The target is a DUF5082 domain-containing protein from Staphylococcus.

Target sequence: MVDMSNKGELIKKRVELQNKKESVASDISDLKSKKERLEKAKQSAEQIKDDYQNQKNSYNNVEISESNWKGERRKDNDEKKEDLDDAIKQYGDKYKDIIDKFNDDISKLSKDISSLEDKLDGINNSIKALDQEIENA

Starting nanobody (VHH), numbered sequentially along the chain: QVQLVESGGGLVRTGGSLRLSCAASGSDLFPHRKKWYRQAPGLQREWIATIGNGENNRYASSVEGRFTGSRENEETVYLYLNNLEPEDTAVYYCEVILEDSPERYWGQGTQVTVSS

Backbone model:
């Protein structure tokens, strides 16, 4: 056995790099799972917003039964419709803000995942180089 | 500020089992990840497990199939050590990683000693 101390040290380093690789892979998996959950939550919020918009459109298309109504009654109805329209718009704006926040969080996670994937690639390259050194020792 | 307490270590025979716990407390823990590490004398700390949300736990290849993690709640996780071997002798540490900060928090560790 030639140079057991040098080869032994290289093997020890290889074991440490493998453990670090596994830890980084665990982090990537965790962040990808979180990102997937946020994407599903965003899709749900988008569906709720779309359903709300469809109900608003159905409300706006409701024909009022024609009867011998007076102008005062039509004026009261128009005023109530305006109040509801304002509330509908406010809820729609709230969902837009929520969806924008999801997009921001998802974008940040994507950047963090990409950074960790670059780190993982670096570790893989270091292991590959180290395996060559161990073979030549 | 986050405080971590590991517990559940002790002396066991080869083939024995232990349950380690990590209790984290602080004013702003949510959201966070928890990891288990160990350090034997003269060695660097070795990553053992990452405790994810639900069914996403990950394990180092050196312990996979023998160690199992679980989450009790936002503050407390467990690590079940089964089929213990003398090479599992180490101080076991819990780490909390806050999602919005580069800060990492460690406990004092809990000693596991496996005798033949």
């Amino acid at each position: 056995m030639v140079d057991m101390s040098n080869k032994g040290e290289l093997i020890k380093k290889r074991v440490e790099l493998q453990n670090k690789k596994e830890s980084v892979a665990s982090d990537i998996s965790d962040l990808k799972s979180k990102k997937e959950r946020l994407e599903k939550a965003k899709q749900s919020a988008e569906q709720i917003k779309d359903d709300y918009q469809n109900q608003k459109n159905s409300y706006n298309n409701v024909e009022i039964s024609e009867s011998n109504w007076k102008g005062e009654r039509r004026k009261d109805n128009d005023e109530k419709k305006e109040d509801l329209d304002d509330a509908i718009k406010q809820y729609g704006d709230k969902y837009k803000d929520i969806i924008d926040k999801f997009n921001d969080d998802i974008s940040k996670l994507s950047k963090d995942i990409s950074s960790l994937e670059d780190k993982l690639d670096g570790i893989n390259n270091s292991i590959k180089a180290l395996d060559q050194e161990i073979e030549n020792a | 500020q986050v405080q971590l307490v590991e517990s559940g270590g002790g002396l066991v025979r080869t083939g024995g089992s232990l349950r380690l716990s990590c209790a984290a407390s602080g004013s702003d823990l949510f959201p966070h990840r928890k990891k288990w590490y160990r350090q034997a004398p003269g060695l660097q700390r070795e990553w053992i497990a990452t405790i994810g949300n639900g069914e996403n736990n990950r394990y180092a290849s050196s312990v996979e199939g023998r160690f199992t993690g679980s989450r009790e709640n936002e503050e407390t996780v467990y690590l079940y050590l089964n089929n213990l071997e003398p090479e599992d002798t180490a101080v076991y540490y819990c780490e909390v990683i806050l999602e919005d900060s580069p800060e990492r928090y460690w406990g004092q560790g809990t000693q596991v000693t496996v005798s033949s």

All structures and binding outcomes here are computer predictions, not measurements.

## Design 1

What does H32→Y/N57→P/E99→D do to the starting nanobody? H32 in CDR1 and N57 in CDR2 have no steady target contact, while E99 in CDR3 forms a salt bridge with target K34.

Prediction: The mutations are predicted to improve binding, and this design becomes the running best. D99 keeps the bridge and adds a backbone hydrogen bond with target K108, while Y32 and P57 stay off the target. In CDR2, T50, N53 and E55 gain contacts and N56 loses its bond to target S33. The loops may sit better, but no single mutation can be credited.

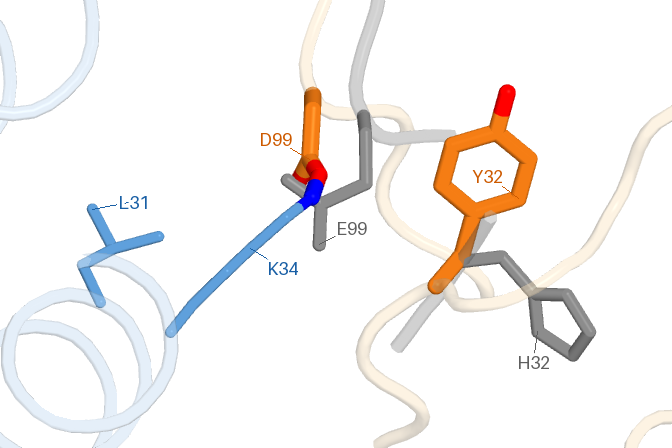
E99→D and H32→Y with target L31 and K34, showing old side chains in gray, new ones in orange and target residues in blue. These views use one predicted model apiece and draw its polar contacts as dashes; the text follows the consensus of the predictions, so the two can differ.

## Design 2

What follows from E55→G? This CDR2 glutamate hydrogen-bonds to target S29 and S33 and rests against the latter.

Prediction: Removing the side chain is predicted to improve binding, so G55 joins the running best. It only grazes target S33, while binder K35 gains packing against target D27. Losing an acid near target D30, or gaining backbone freedom, may outweigh the lost bonds.

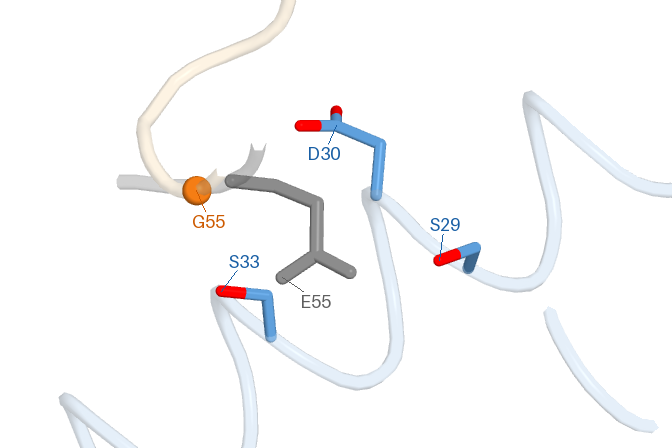
E55→G with target S29, D30 and S33.

## Design 3

How does R33→L/G54→F fare? R33 in CDR1 packs against target D27 and D30 and forms salt bridges with them; G54 in CDR2 brushes target D30 and R37.

Prediction: The pair is predicted to impair binding sharply, leaving no reliable pose, and is dropped. Leucine cannot pair with the target's acids, a plausible cause, though the phenylalanine may contribute.

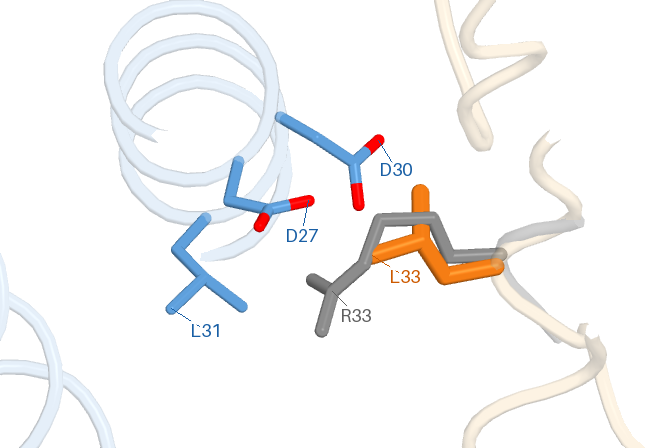
R33→L laid onto the earlier design's pose, with target D27, D30 and L31.

## Design 4

What about F30→L/R33→I, both in CDR1? F30 lightly touches target K34, and R33 bridges to target D27 and D30.

Prediction: These mutations are predicted to impair binding severely and are not kept. No dependable placement emerges. A hydrocarbon side chain probably suits the acidic patch poorly, although the effect of L30 cannot be separated out.

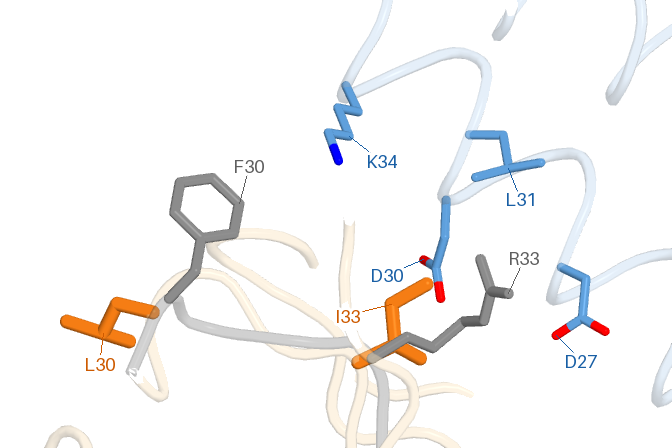
R33→I and F30→L with target D27, D30, L31 and K34.

## Design 5

What happens with R33→K/T50→I? R33 pairs with target D27 and D30, while T50 in CDR2 packs against target S26 and hydrogen-bonds to it.

Prediction: Despite the retained charge, the design is predicted to impair binding greatly, and the running best stands. Its pose is uncertain. Isoleucine lacks threonine's hydroxyl and lysine has a smaller charged group than arginine; either could matter.

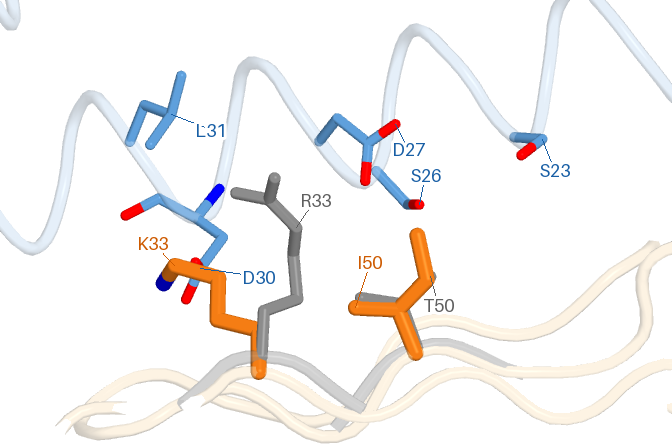
R33→K and T50→I laid onto the earlier design's pose, with target S23, S26, D27, D30 and L31.

## Design 6

Where does R33→E/N53→D/G54→F lead? R33 bridges to target D27 and D30. In CDR2, N53 makes backbone hydrogen bonds with target D30 and R37, which G54 skims.

Prediction: The combination is predicted to impair binding heavily and is discarded, with no trustworthy pose. New acids near the target's aspartates probably bring repulsion, though the three mutations are not tested apart.

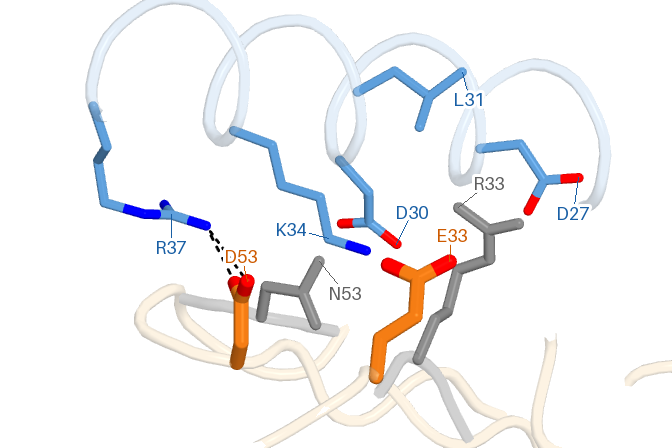
R33→E and N53→D with target D27, D30, L31, K34 and R37.

## Design 7

How does CDR2 respond to N53→V/P57→T? N53 has backbone hydrogen bonds with target D30 and R37, and P57 makes no lasting contact.

Prediction: The changes are predicted to impair binding markedly, so both are rejected. V53 merely grazes target D30, T57 stays off the target, and binder K35 stops packing on target D27. A branched valine or the loss of proline's rigidity may reshape the loop and break its backbone bonds.

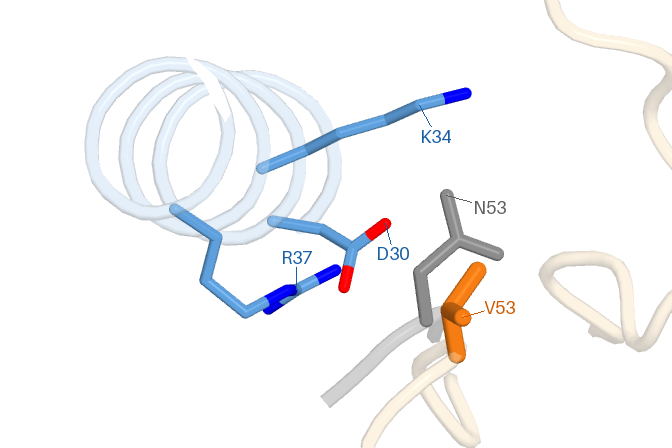
N53→V with target D30, K34 and R37.

## Design 8

What comes of F30→Y/R33→K/R58→K? F30 brushes target K34, and R33 packs on and bridges to target D27 and D30. R58 in CDR2 lies against target S26 and S29, hydrogen-bonding to S29.

Prediction: Though conservative, the set is predicted to impair binding strongly and is not retained. K33 keeps the bridges without the packing, K58 touches only target S26, and Y30 has no steady contact. Binder K35 and T50 also lose contacts. Charge alone seems not to replace arginine's broad, flat tip, though Y30 may share the blame.

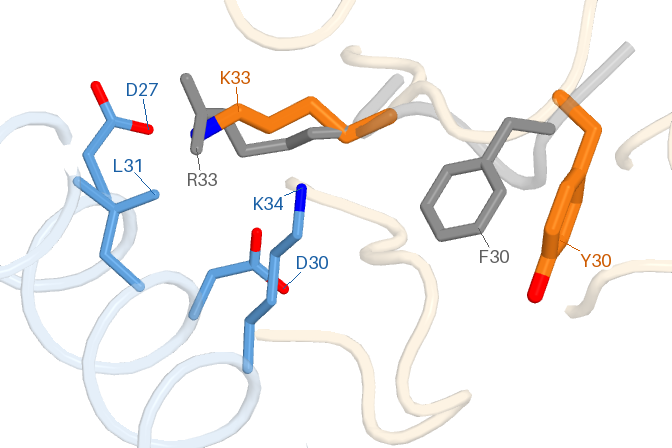
R33→K and F30→Y with target D27, D30, L31 and K34.

## Design 9

What is the effect of K35→R/G54→R? K35 in CDR1 hydrogen-bonds to target S23 and both packs on and bridges to target D27. G54 lightly touches target D30 and R37.

Prediction: The arginines are predicted to impair binding greatly, give no reliable pose and are dropped. R35 may fit lysine's space poorly, or R54 may be repelled by target R37.

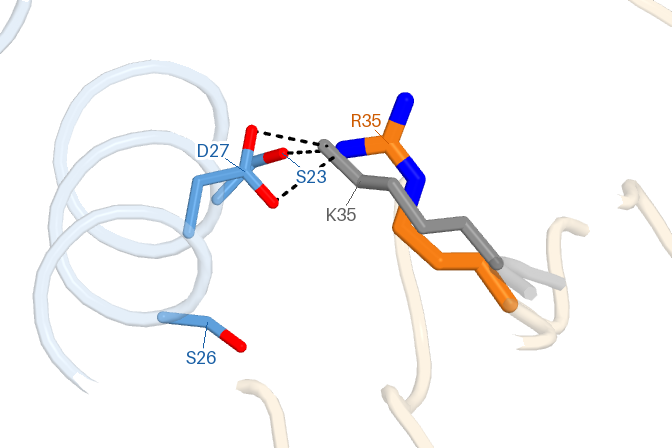
K35→R with target S23, S26 and D27.

## Design 10

How does R33→N/G52→Y turn out? R33 pairs with target D27 and D30, while G52 in CDR2 just reaches that same D30.

Prediction: This pair is predicted to impair binding severely, and the running best is unchanged. The pose is unresolved. Asparagine gives up charge and reach, and tyrosine may crowd the target helix.

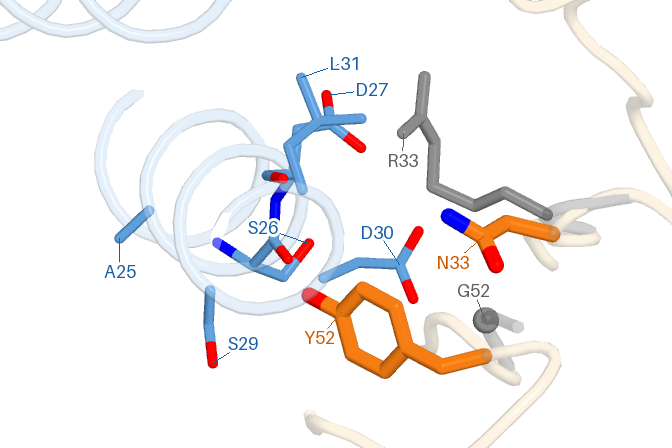
R33→N and G52→Y laid onto the earlier design's pose, with target A25, S26, D27, S29, D30 and L31.

## Design 11

What does T50→S/D99→N do? T50 packs on and hydrogen-bonds to target S26, and D99 forms a salt bridge with target K34.

Prediction: These small changes are predicted to impair binding sharply and are left behind. S50 keeps the hydrogen bond but not the packing, and N99 scarcely touches target K34. Binder R33 loses its bridge to target D30, and binder K35 and Q44 lose packing. Threonine's methyl, aspartate's charge or both may steady the wider interface.

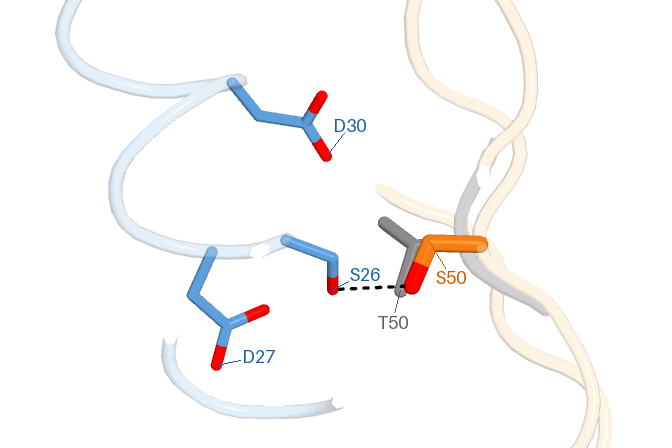
T50→S with target S26, D27 and D30.

## Design 12

What happens with R58→E alone? The arginine lies against target S26 and S29 and hydrogen-bonds to S29.

Prediction: Reversing the charge is predicted to impair binding substantially, so R58 stays. E58 hydrogen-bonds to both serines but packs only on S26, and binder R33, K35 and T50 each lose packing. Arginine's shape and its charge near an acidic surface appear to matter more than added hydrogen bonding.

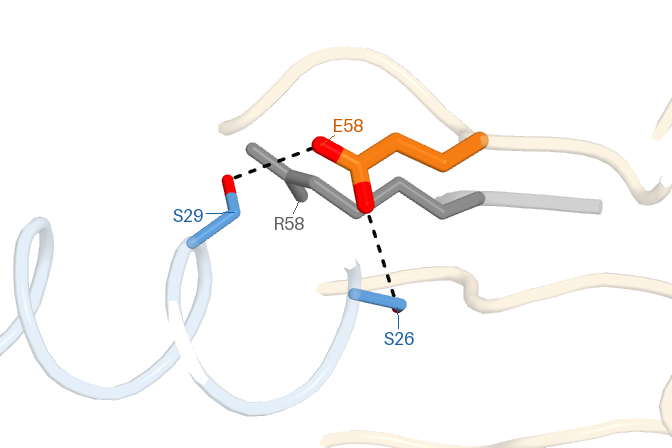
R58→E with target S26 and S29.

## Design 13

How does R33→K/T50→N/R58→N compare? R33 packs on and bridges to target D27 and D30, T50 contacts target S26, and R58 covers target S26 and S29.

Prediction: The trio is predicted to impair binding, though less drastically than design 12, and is not adopted. K33 keeps the bridges, N50 hydrogen-bonds to target S26, D27 and D30, and N58 to target S26 and D30. These bonds may only partly offset reduced packing and the loss of binder K35's bond to target S23 and binder N53's to target D30.

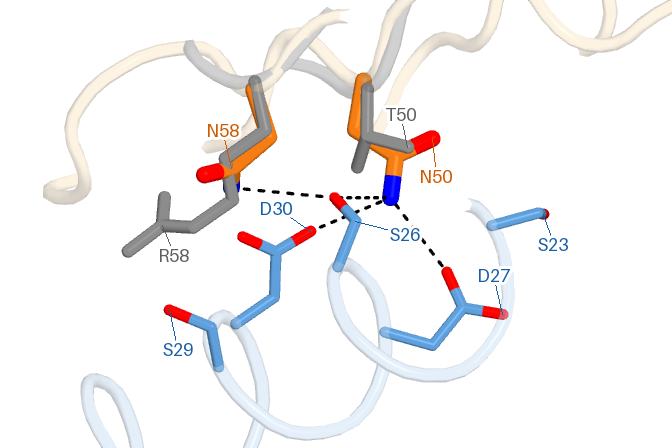
R58→N and T50→N with target S23, S26, D27, S29 and D30.

## Design 14

What follows from G54→E? This CDR2 glycine makes only glancing contact with target D30 and R37.

Prediction: The mutation is predicted to leave binding about the same, and the running best keeps G54. E54 packs on target R37 and forms a salt bridge with it, but binder N53 loses its backbone bond to that arginine. The exchange seems even, and suggests that position 54 has room for a side chain.

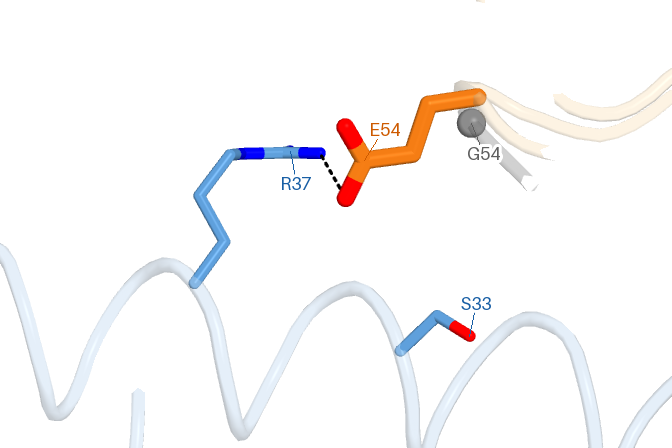
G54→E with target S33 and R37.

## Design 15

What about F30→M/K35→Y/R58→S? F30 grazes target K34, K35 engages target S23 and D27, and R58 rests on target S26 and S29.

Prediction: Together they are predicted to impair binding heavily, with no credible pose, and none is kept. Tyrosine cannot form lysine's salt bridge and serine lacks arginine's reach, but the individual costs are unknown.

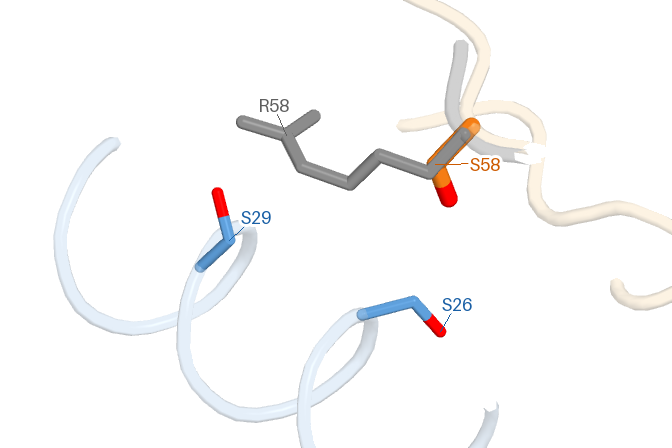
R58→S laid onto the earlier design's pose, with target S26 and S29.

## Design 16

How does R58→G fare? R58 packs along target S26 and S29, with a hydrogen bond to the latter.

Prediction: This single mutation is predicted to impair binding greatly and is rejected. The nanobody has no dependable placement, suggesting that the arginine helps seat it on the helix.

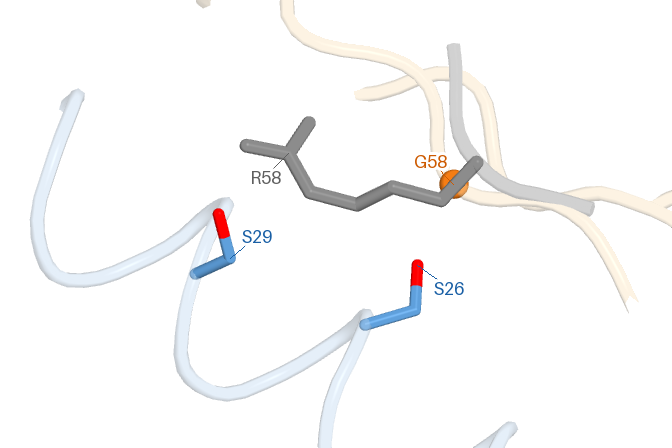
R58→G with target S26 and S29.

## Design 17

What does P31→D/L98→D do? Neither P31 in CDR1 nor L98 in CDR3 touches the target steadily.

Prediction: The aspartates are predicted to improve binding and enter the running best. Neither makes a steady contact. Binder R33 gains packing on target L31 but loses its bridge to target D30, with which binder G55 gains a backbone hydrogen bond. Binder D100 comes near the like-charged target D105. These mixed shifts do not clearly explain the result, which may reflect altered loop shape.

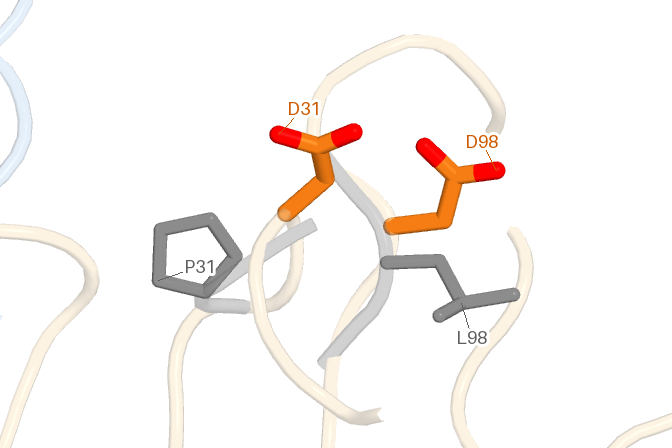
P31→D and L98→D, with no target residue close enough to be drawn.

## What the target wants

Design 17 is the best overall. It carries P31→D/H32→Y/E55→G/N57→P/L98→D/E99→D, has a confidently modelled interface, and is predicted to bind far better than the starting nanobody.

Final sequence: QVQLVESGGGLVRTGGSLRLSCAASGSDLFDYRKKWYRQAPGLQREWIATIGNGGNPRYASSVEGRFTGSRENEETVYLYLNNLEPEDTAVYYCEVIDDDSPERYWGQGTQVTVSS

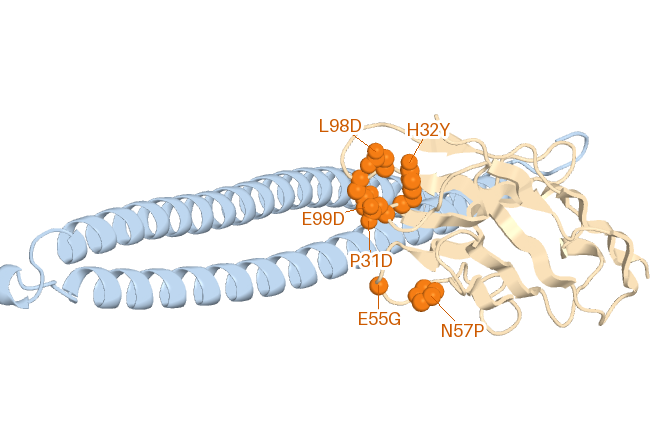
The whole final complex, with the target in pale blue, the binder in pale orange and side chains that differ from the start as orange spheres.

The predictions favor long, positive side chains along the target's serine- and aspartate-rich helix. Binder R33 and K35 pair with target D27, K35 also bonds to target S23, and binder R58 covers target S26 and S29. The evidence is clearest for R58, since positions 33 and 35 change only alongside others.

Around this core, the favored binder has T50 bonding to and packing on target S26, N53 and G55 making backbone bonds with target D30, and an acid at 99 for target K34. Its framework residues W47 and S61, never varied, meet the target stretch from N19 to S26. Position 54 accepts glycine or glutamate.

The predictions argue against glutamate or glycine at 58, and against combinations that replace R33, K35, T50 or N53, even with similar residues, or that neutralize D99. They favor keeping this polar core closely packed and varying the loop positions around it, as extra hydrogen bonds or salt bridges alone do not ensure better predicted binding.